Client: The target is the SseB protein N-terminal domain-containing protein from Desulfuromonas.

Target sequence: MTELDQALADYIEDEQKQGAFYDLVLNTKFYIPVYDEDKENVGKKDIQKDDSIEPVILESEGNHYLMMFENEERLSGWAKEQVSFVVLPGFVIVQMTPEKLYWAMNMGTDYQKQFVPEEISWLKDVVQQNLDEQEGAGEE

Starting nanobody, numbered sequentially: QVQLVESGGALVQPGGSLRLSCAASGFTFPITIARWYRQAPGKEREWVAGMAIEYGFVSYEDSVKGRFTISRDDARNTVYLQMNSLKPEDTAVYYCNVISERSYWGQGTQVTVSS

This is the structural model for those sequences.
């Protein structure tokens, strides 16, 4: 059980814990499966400035999902094999999420959660507000 | 002085190609995310493509996937949008957006796809 798992469990039991949960989501590094044509080097991808690495997007009943996992074990458990992935913090993922995309977090575990586009749009607003406050604040 | 200068918008026929450029200058902090948005007349601005630069990670809006490619030339500090197989529905003002210490926007470049 991770800190994020506990925050999700707490939020499920008490709606007033949602802020703590979403703050952790934005600051957690997630393992994201990616398309990789190089089958010989499956695993964590070395990220370079000039690379163009696209996430695996799954479709279910007309909805599209970005898969994300808190660690490699959870990702490999879901995939049933070793797959290529990148590691991104939640606040980057939010800014890179197209409209209408869902998130599917830690699928196949007791700590899974799907995020709807409206929820993700709210998280985008939170991140944008933090950027605006940083410009104006200087320190804190 | 931070500046974003977009260029490359033009009138083209359906099926044509364009490459948009967004030249960034005057930044003292690294650009971490680059995005392209577009806005057609009477419509809301919509997200088209994005790049998380230090992660090499890219994402595209569904309707442009396979036709548009976002890329970057680090030496010129310029972000590109290569647009292939253009359709009349792609007609819009295209805006560059970058994030460094905060969010910055260009002024837009007009793309018109018409027969």
């Amino acid at each position: 059980m991770t800190e994020l798992d506990q925050a999700l469990a707490d939020y499920i039991e008490d709606e007033q814990k949602q802020g703590a949960f979403y703050d952790l989501v934005l600051n957690t590094k997630f393992y994201i499966p990616v398309y990789d044509e190089d089958k010989e080097n499956v695993g964590k991808k070395d990220i370079q400035k000039d690379d163009s690495i696209e996430p695996v997007i799954l479709e279910s009943e007309g909805n599209h999902y970005l898969m994300m996992f808190e660690n490699e074990e959870r990702l490999s458990g879901w995939a049933k094999e070793q797959v290529s992935f990148v590691v991104l913090p939640g606040f980057v993922i939010v800014q890179m999420t197209p409209e209408k995309l869902y998130w599917a977090m830690n699928m196949g575990t007791d700590y899974q959660k799907q995020f709807v586009p409206e929820e993700i749009s709210w998280l985008k607003d939170v991140v944008q507000q933090n950027l605006d406050e940083q410009e104006g604040a200087g320190e804190e | 002085q931070v500046q974003l200068v977009e260029s490359g918008g033009a009138l083209v026929q359906p099926g044509g190609s364009l490459r948009l450029s967004c030249a960034a200058s005057g930044f003292t902090f690294p650009i971490t995310i680059a995005r392209w948005y577009r806005q057609a007349p009477g419509k809301e601005r919509e997200w088209v493509a994005g790049m998380a630069i230090e992660y090499g990670f890219v994402s595209y809006e569904d309707s442009v996937k396979g036709r548009f490619t976002i890329s970057r030339d680090d030496a010129r500090n310029t972000v590109y949008l290569q647009m292939n197989s253009l359709k009349p529905e792609d007609t819009a003002v295209y805006y560059c957006n970058v994030i460094s210490e905060r969010s910055y926007w260009g002024q837009g470049t007009q793309v018109t796809v018409s027969s």

Consultant: Every structure and binding outcome here is a computer prediction rather than a laboratory measurement.

Client: What does R35G do to the nanobody?

Consultant: It is expected to hurt badly. Arg35, in the binder's CDR1, hydrogen-bonds to the backbone of the target's Gln95. Glycine has no side chain to reach it, and the model finds no reliable placement for this candidate. That bond may be an important anchor, so Arg35 stays.

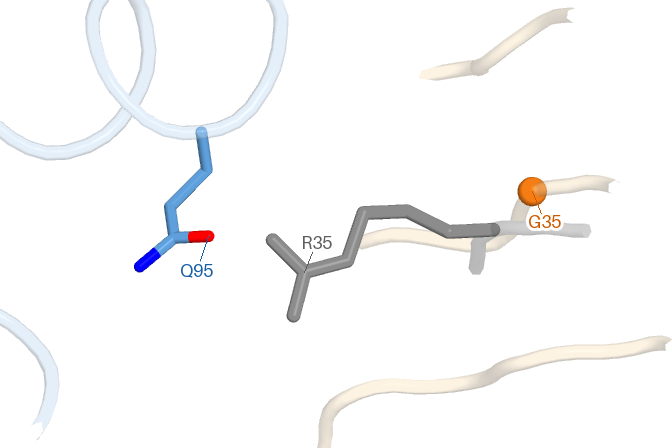
R35G beside the target's Gln95, with the old side chain in gray, the new one in orange and target residues in blue. Here and below, any dashes link polar atoms that lie close in one sampled model; the discussion ignores those that don't recur across predictions.

Client: And S103I, in CDR3?

Consultant: That swap is computed to be favorable. Ser103 only grazes the target's Gln128, whereas isoleucine rests against both Gln128 and Leu131, probably burying nonpolar surface that serine leaves exposed. Elsewhere, the binder's Arg35 gains another hydrogen bond to Gln95, while its Tyr55 loses touch with the target's Val92. This candidate becomes the running best.

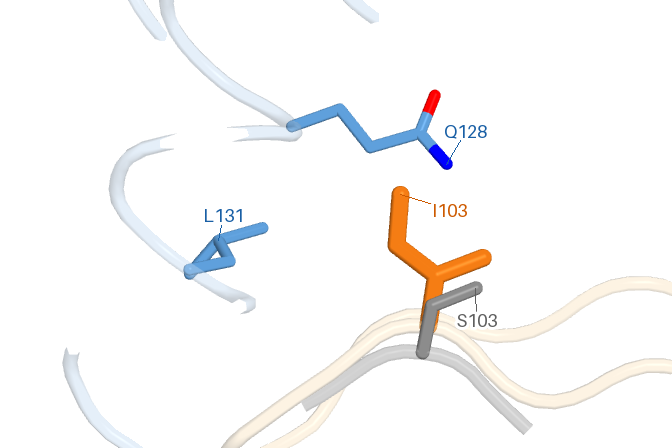
S103I with the target's Gln128 and Leu131.

Client: How does F57L compare with that?

Consultant: It is less likely to bind, by the model. Phe57, in CDR2, lies across a hydrophobic patch formed by the target's Pro55, Val86, Leu88 and Met96. Leucine keeps only Pro55. Although also nonpolar, it seems too small to span the patch, and Phe57 is retained.

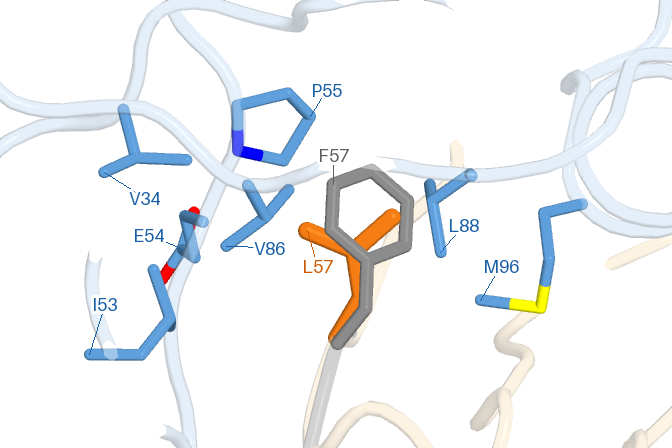
F57L among target residues including Pro55, Val86, Leu88 and Met96.

Client: What about Y55R?

Consultant: The swap is computed to be strongly unfavorable. In the running best, CDR2's Tyr55 leans on the target's Leu88. With arginine the predicted complex is too uncertain for new contacts to be read. A flexible, charged side chain is plausibly a poor substitute for a ring against leucine, and the swap is dropped.

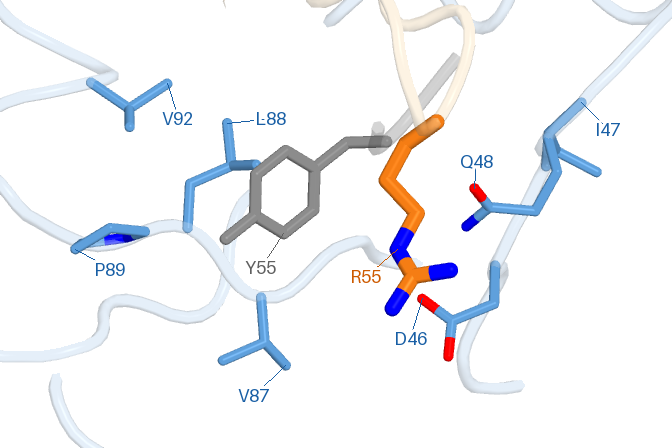
Y55R laid onto the earlier design's pose, near target residues including Leu88, Pro89 and Val92.

Client: What happens with F57I?

Consultant: Expect it to hurt considerably, more than leucine does. Isoleucine keeps the target's Val86 and Leu88 and picks up Ile53, but gives up Pro55 and Met96. Both aliphatic replacements cover only part of the patch, which suggests that the ring's breadth matters. The contacts don't explain why isoleucine fares worse. Phe57 remains.

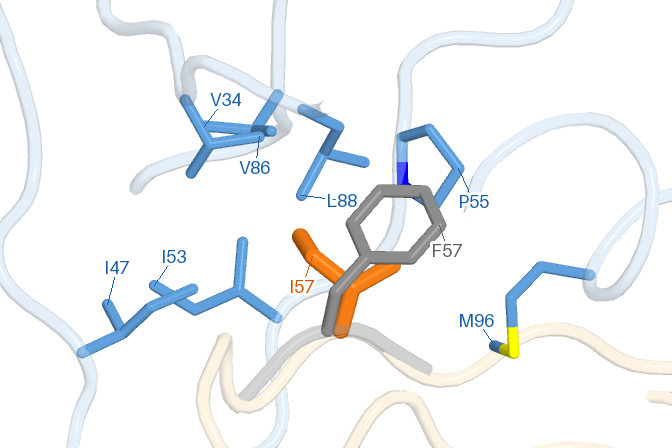
F57I with target residues including Ile53, Pro55, Val86, Leu88 and Met96.

Client: And Y55N?

Consultant: By the model, this candidate is far less likely to bind. Asparagine leaves the target's Leu88, touching Val86 and hydrogen-bonding to the backbone of Val87 instead. The binder's Trp47 and Ala52 also lose the target's Met96, and Trp47 loses its backbone hydrogen bond with Glu99. Taken with arginine, this suggests that tyrosine's ring helps seat the wider interface, so we keep it.

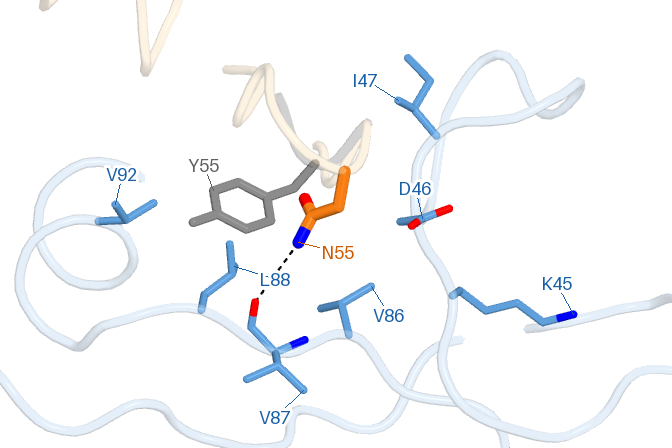
Y55N near target residues including Val86, Val87 and Leu88.

Client: Where does V58N come out?

Consultant: It is computed to be very unfavorable. Val58, in CDR2, makes a backbone-to-backbone hydrogen bond with the target's Ile53, and its side chain sits against Ser52 and Glu54. Asparagine preserves the bond but loses that packing. Valine's compact, branched shape apparently suits this target loop even though those neighbors are polar. The running best is unchanged.

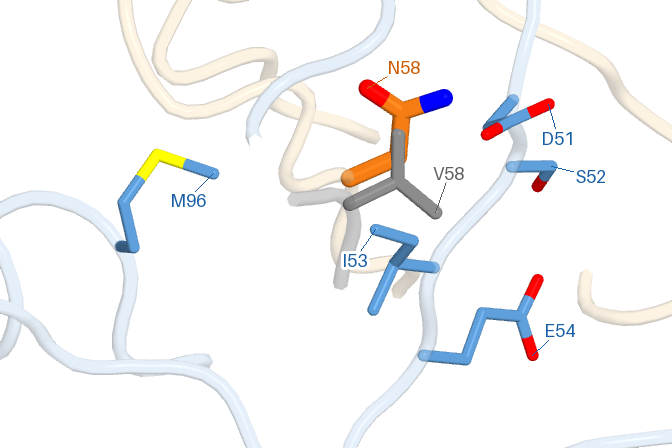
V58N alongside the target's Ser52, Ile53 and Glu54.

Client: What is the prediction for G56H?

Consultant: This one is expected to help. Gly56, also in CDR2, has its own backbone hydrogen bond with the target's Ile53. Histidine keeps it and adds a side chain that meets the target's Ile47, which may contribute to the gain. The running best now carries S103I+G56H.

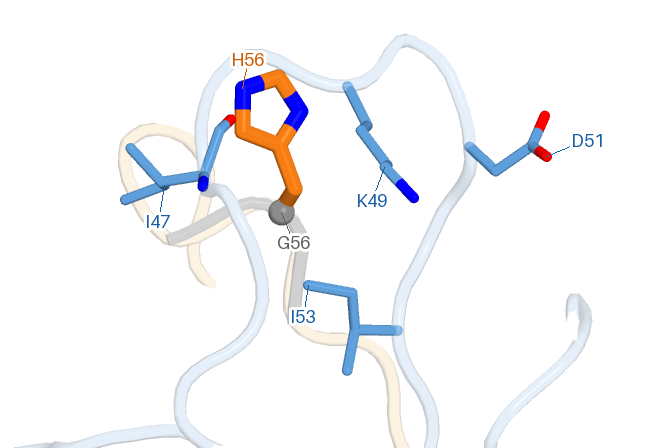
G56H with the target's Ile47, Lys49, Asp51 and Ile53.

Client: How about S59T?

Consultant: The candidate is more likely to bind, by the model. Ser59, in CDR2, hydrogen-bonds to the backbone of the target's Met96. Threonine retains a hydroxyl and the bond, and also nestles against the target's Pro55 and Pro98. Its extra methyl group probably fills a small gap by the prolines. The running best becomes S103I+G56H+S59T.

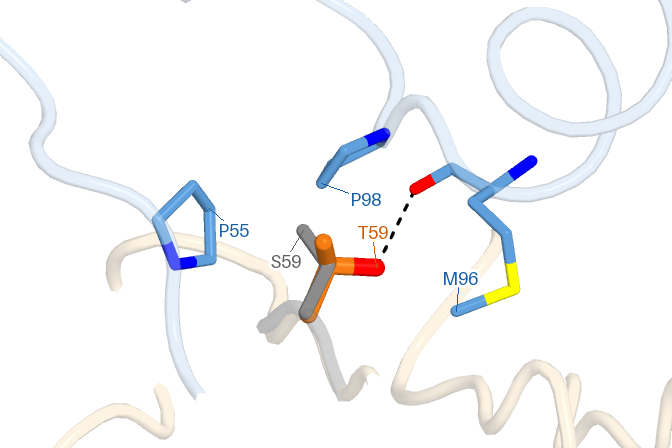
S59T with the target's Pro55, Met96 and Pro98.

Client: What does R102T change?

Consultant: It is computed to be about neutral. Arg102, in CDR3, lies against the target's Glu135, while the shorter threonine merely brushes Leu131 and Asp132. Arginine beside glutamate looks attractive, but this contact appears to contribute little. With no clear gain, Arg102 stays.

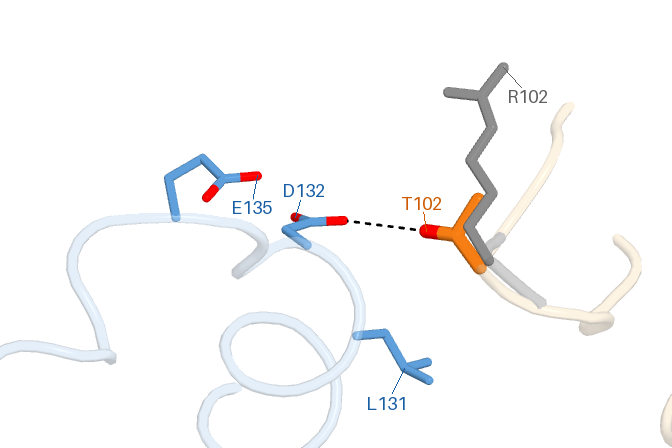
R102T near the target's Leu131, Asp132 and Glu135.

Client: And I33W, in CDR1?

Consultant: That is expected to hurt severely. Ile33 fits against Val92 and Gln95 on a target helix. With tryptophan, the model cannot settle on a trustworthy arrangement. The bulky ring system may simply have no room there, though that is an inference. We keep isoleucine.

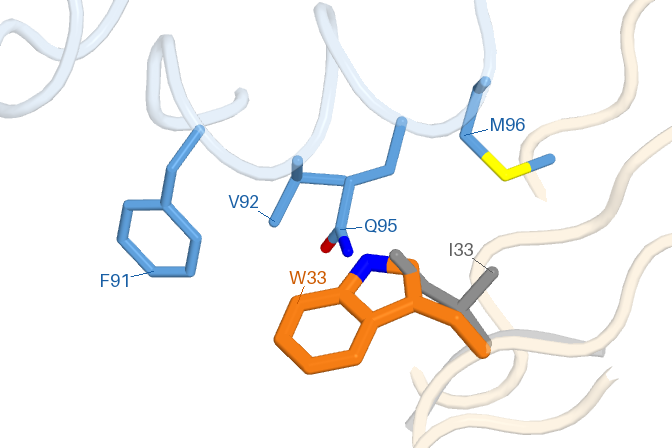
I33W beside the target's Phe91, Val92, Gln95 and Met96.

Client: How does F57Y fare?

Consultant: It is about as likely to bind as the running best, by the model. Phe57 by now touches the target's Ile32 as well as Pro55, Val86, Leu88 and Met96. Tyrosine keeps all but Ile32. A ring of the same size evidently covers the patch, with the hydroxyl bringing no apparent benefit, so Phe57 is kept.

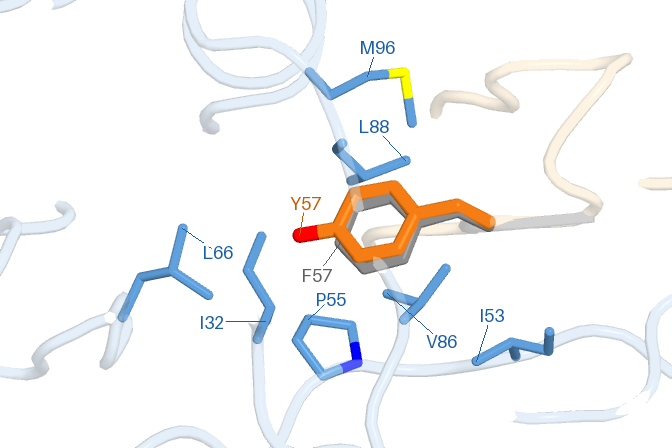
F57Y among target residues including Ile32, Pro55, Val86, Leu88 and Met96.

Client: What about T59W?

Consultant: The swap is computed to be highly unfavorable. Tryptophan still touches the target's Pro55 and Pro98 and spreads onto Leu66, Met96, Thr97 and Leu101, but the hydrogen bond to Met96 disappears. The binder's His56 and Val58 also lose their backbone bonds with the target's Ile53. Val58 lets go of Glu54, which the binder's Lys65 now touches. The large side chain probably pries CDR2 away from the target loop, at a cost the extra packing cannot repay. Thr59 stays.

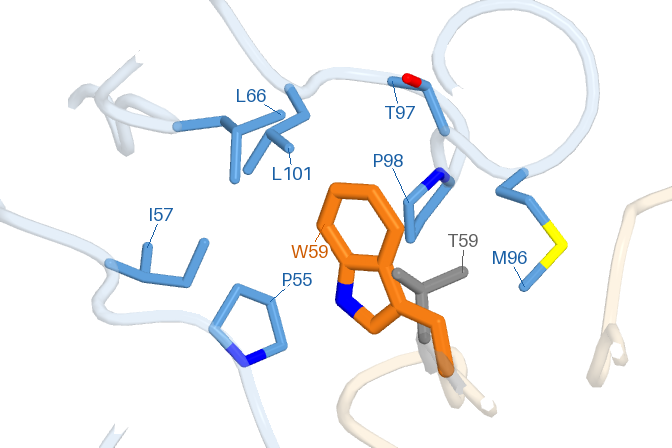
T59W with target residues including Pro55, Leu66, Met96, Thr97, Pro98 and Leu101.

Client: And F57W?

Consultant: It is expected to hurt. Tryptophan keeps every target partner of Phe57 and adds Leu66, so the contacts alone don't account for the decline. Across the swaps at this position, the patch seems to prefer a single six-membered ring, with tryptophan perhaps fitting awkwardly. Phenylalanine is retained.

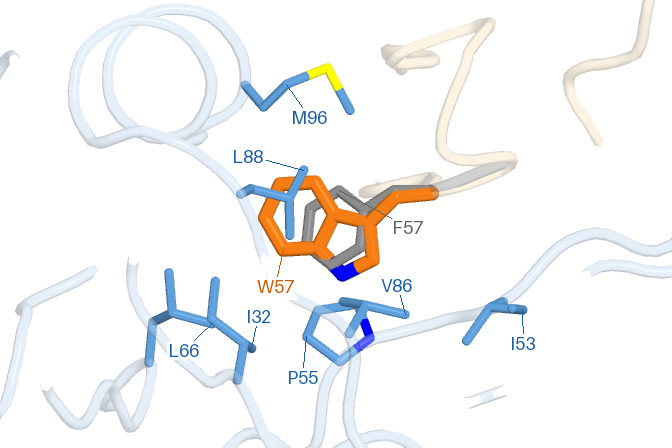
F57W among target residues including Ile32, Pro55, Leu66, Val86, Leu88 and Met96.

Client: What does H56N do?

Consultant: It is expected to make little difference. In the running best, His56 keeps its backbone bond with the target's Ile53 but no longer rests on Ile47. Asparagine preserves that bond and adds one to the backbone of the target's Asp51. Since the two perform alike, the earlier gain over glycine may owe more to a less flexible backbone than to any particular contact. His56 stays.

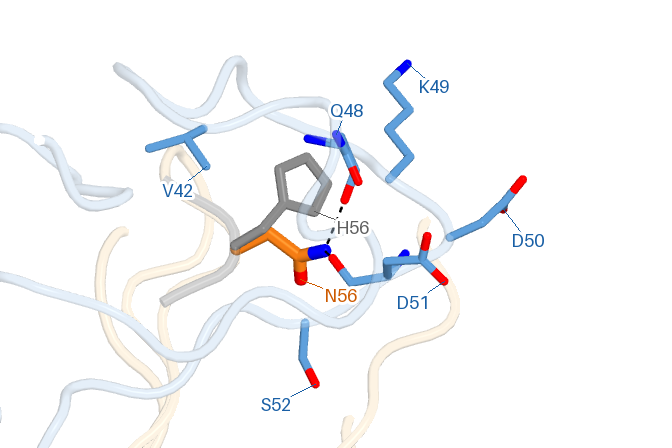
H56N near target residues including Lys49, Asp50, Asp51 and Ser52.

Client: Which design is best overall?

Consultant: The one carrying S103I+G56H+S59T. By the model, it is far more likely to bind than the starting nanobody, and its interface is predicted with confidence.

Its sequence is: QVQLVESGGALVQPGGSLRLSCAASGFTFPITIARWYRQAPGKEREWVAGMAIEYHFVTYEDSVKGRFTISRDDARNTVYLQMNSLKPEDTAVYYCNVISERIYWGQGTQVTVSS

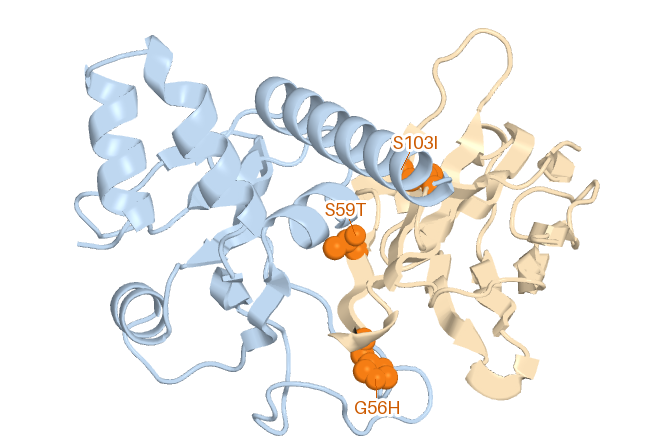
The whole final complex, with the target in pale blue, the binder in pale orange and the side chains that differ from the start as orange spheres.

Client: So what does this target want from a binder?

Consultant: The predictions favor a closely fitted CDR2. They call for phenylalanine or tyrosine at binder position 57, over the target's Pro55, Val86, Leu88 and Met96, and tyrosine at 55, against Leu88. Positions 56 and 58 should keep their backbone bonds with the target's Ile53, with histidine or asparagine at 56 and valine at 58. Threonine at 59 combines a hydrogen bond to the target's Met96 with packing against the prolines.

Outside CDR2, they favor the binder's Ile33 and Arg35 at the target's Gln95, and a hydrophobic Ile103 against Gln128 and Leu131. Binder position 102 accepts arginine or threonine.

They disfavor tryptophan at binder positions 33, 57 and 59, leucine or isoleucine at 57, arginine or asparagine at 55, asparagine at 58 and glycine at 35. Modest additions that preserve the existing hydrogen bonds are predicted to serve this target better than bulk.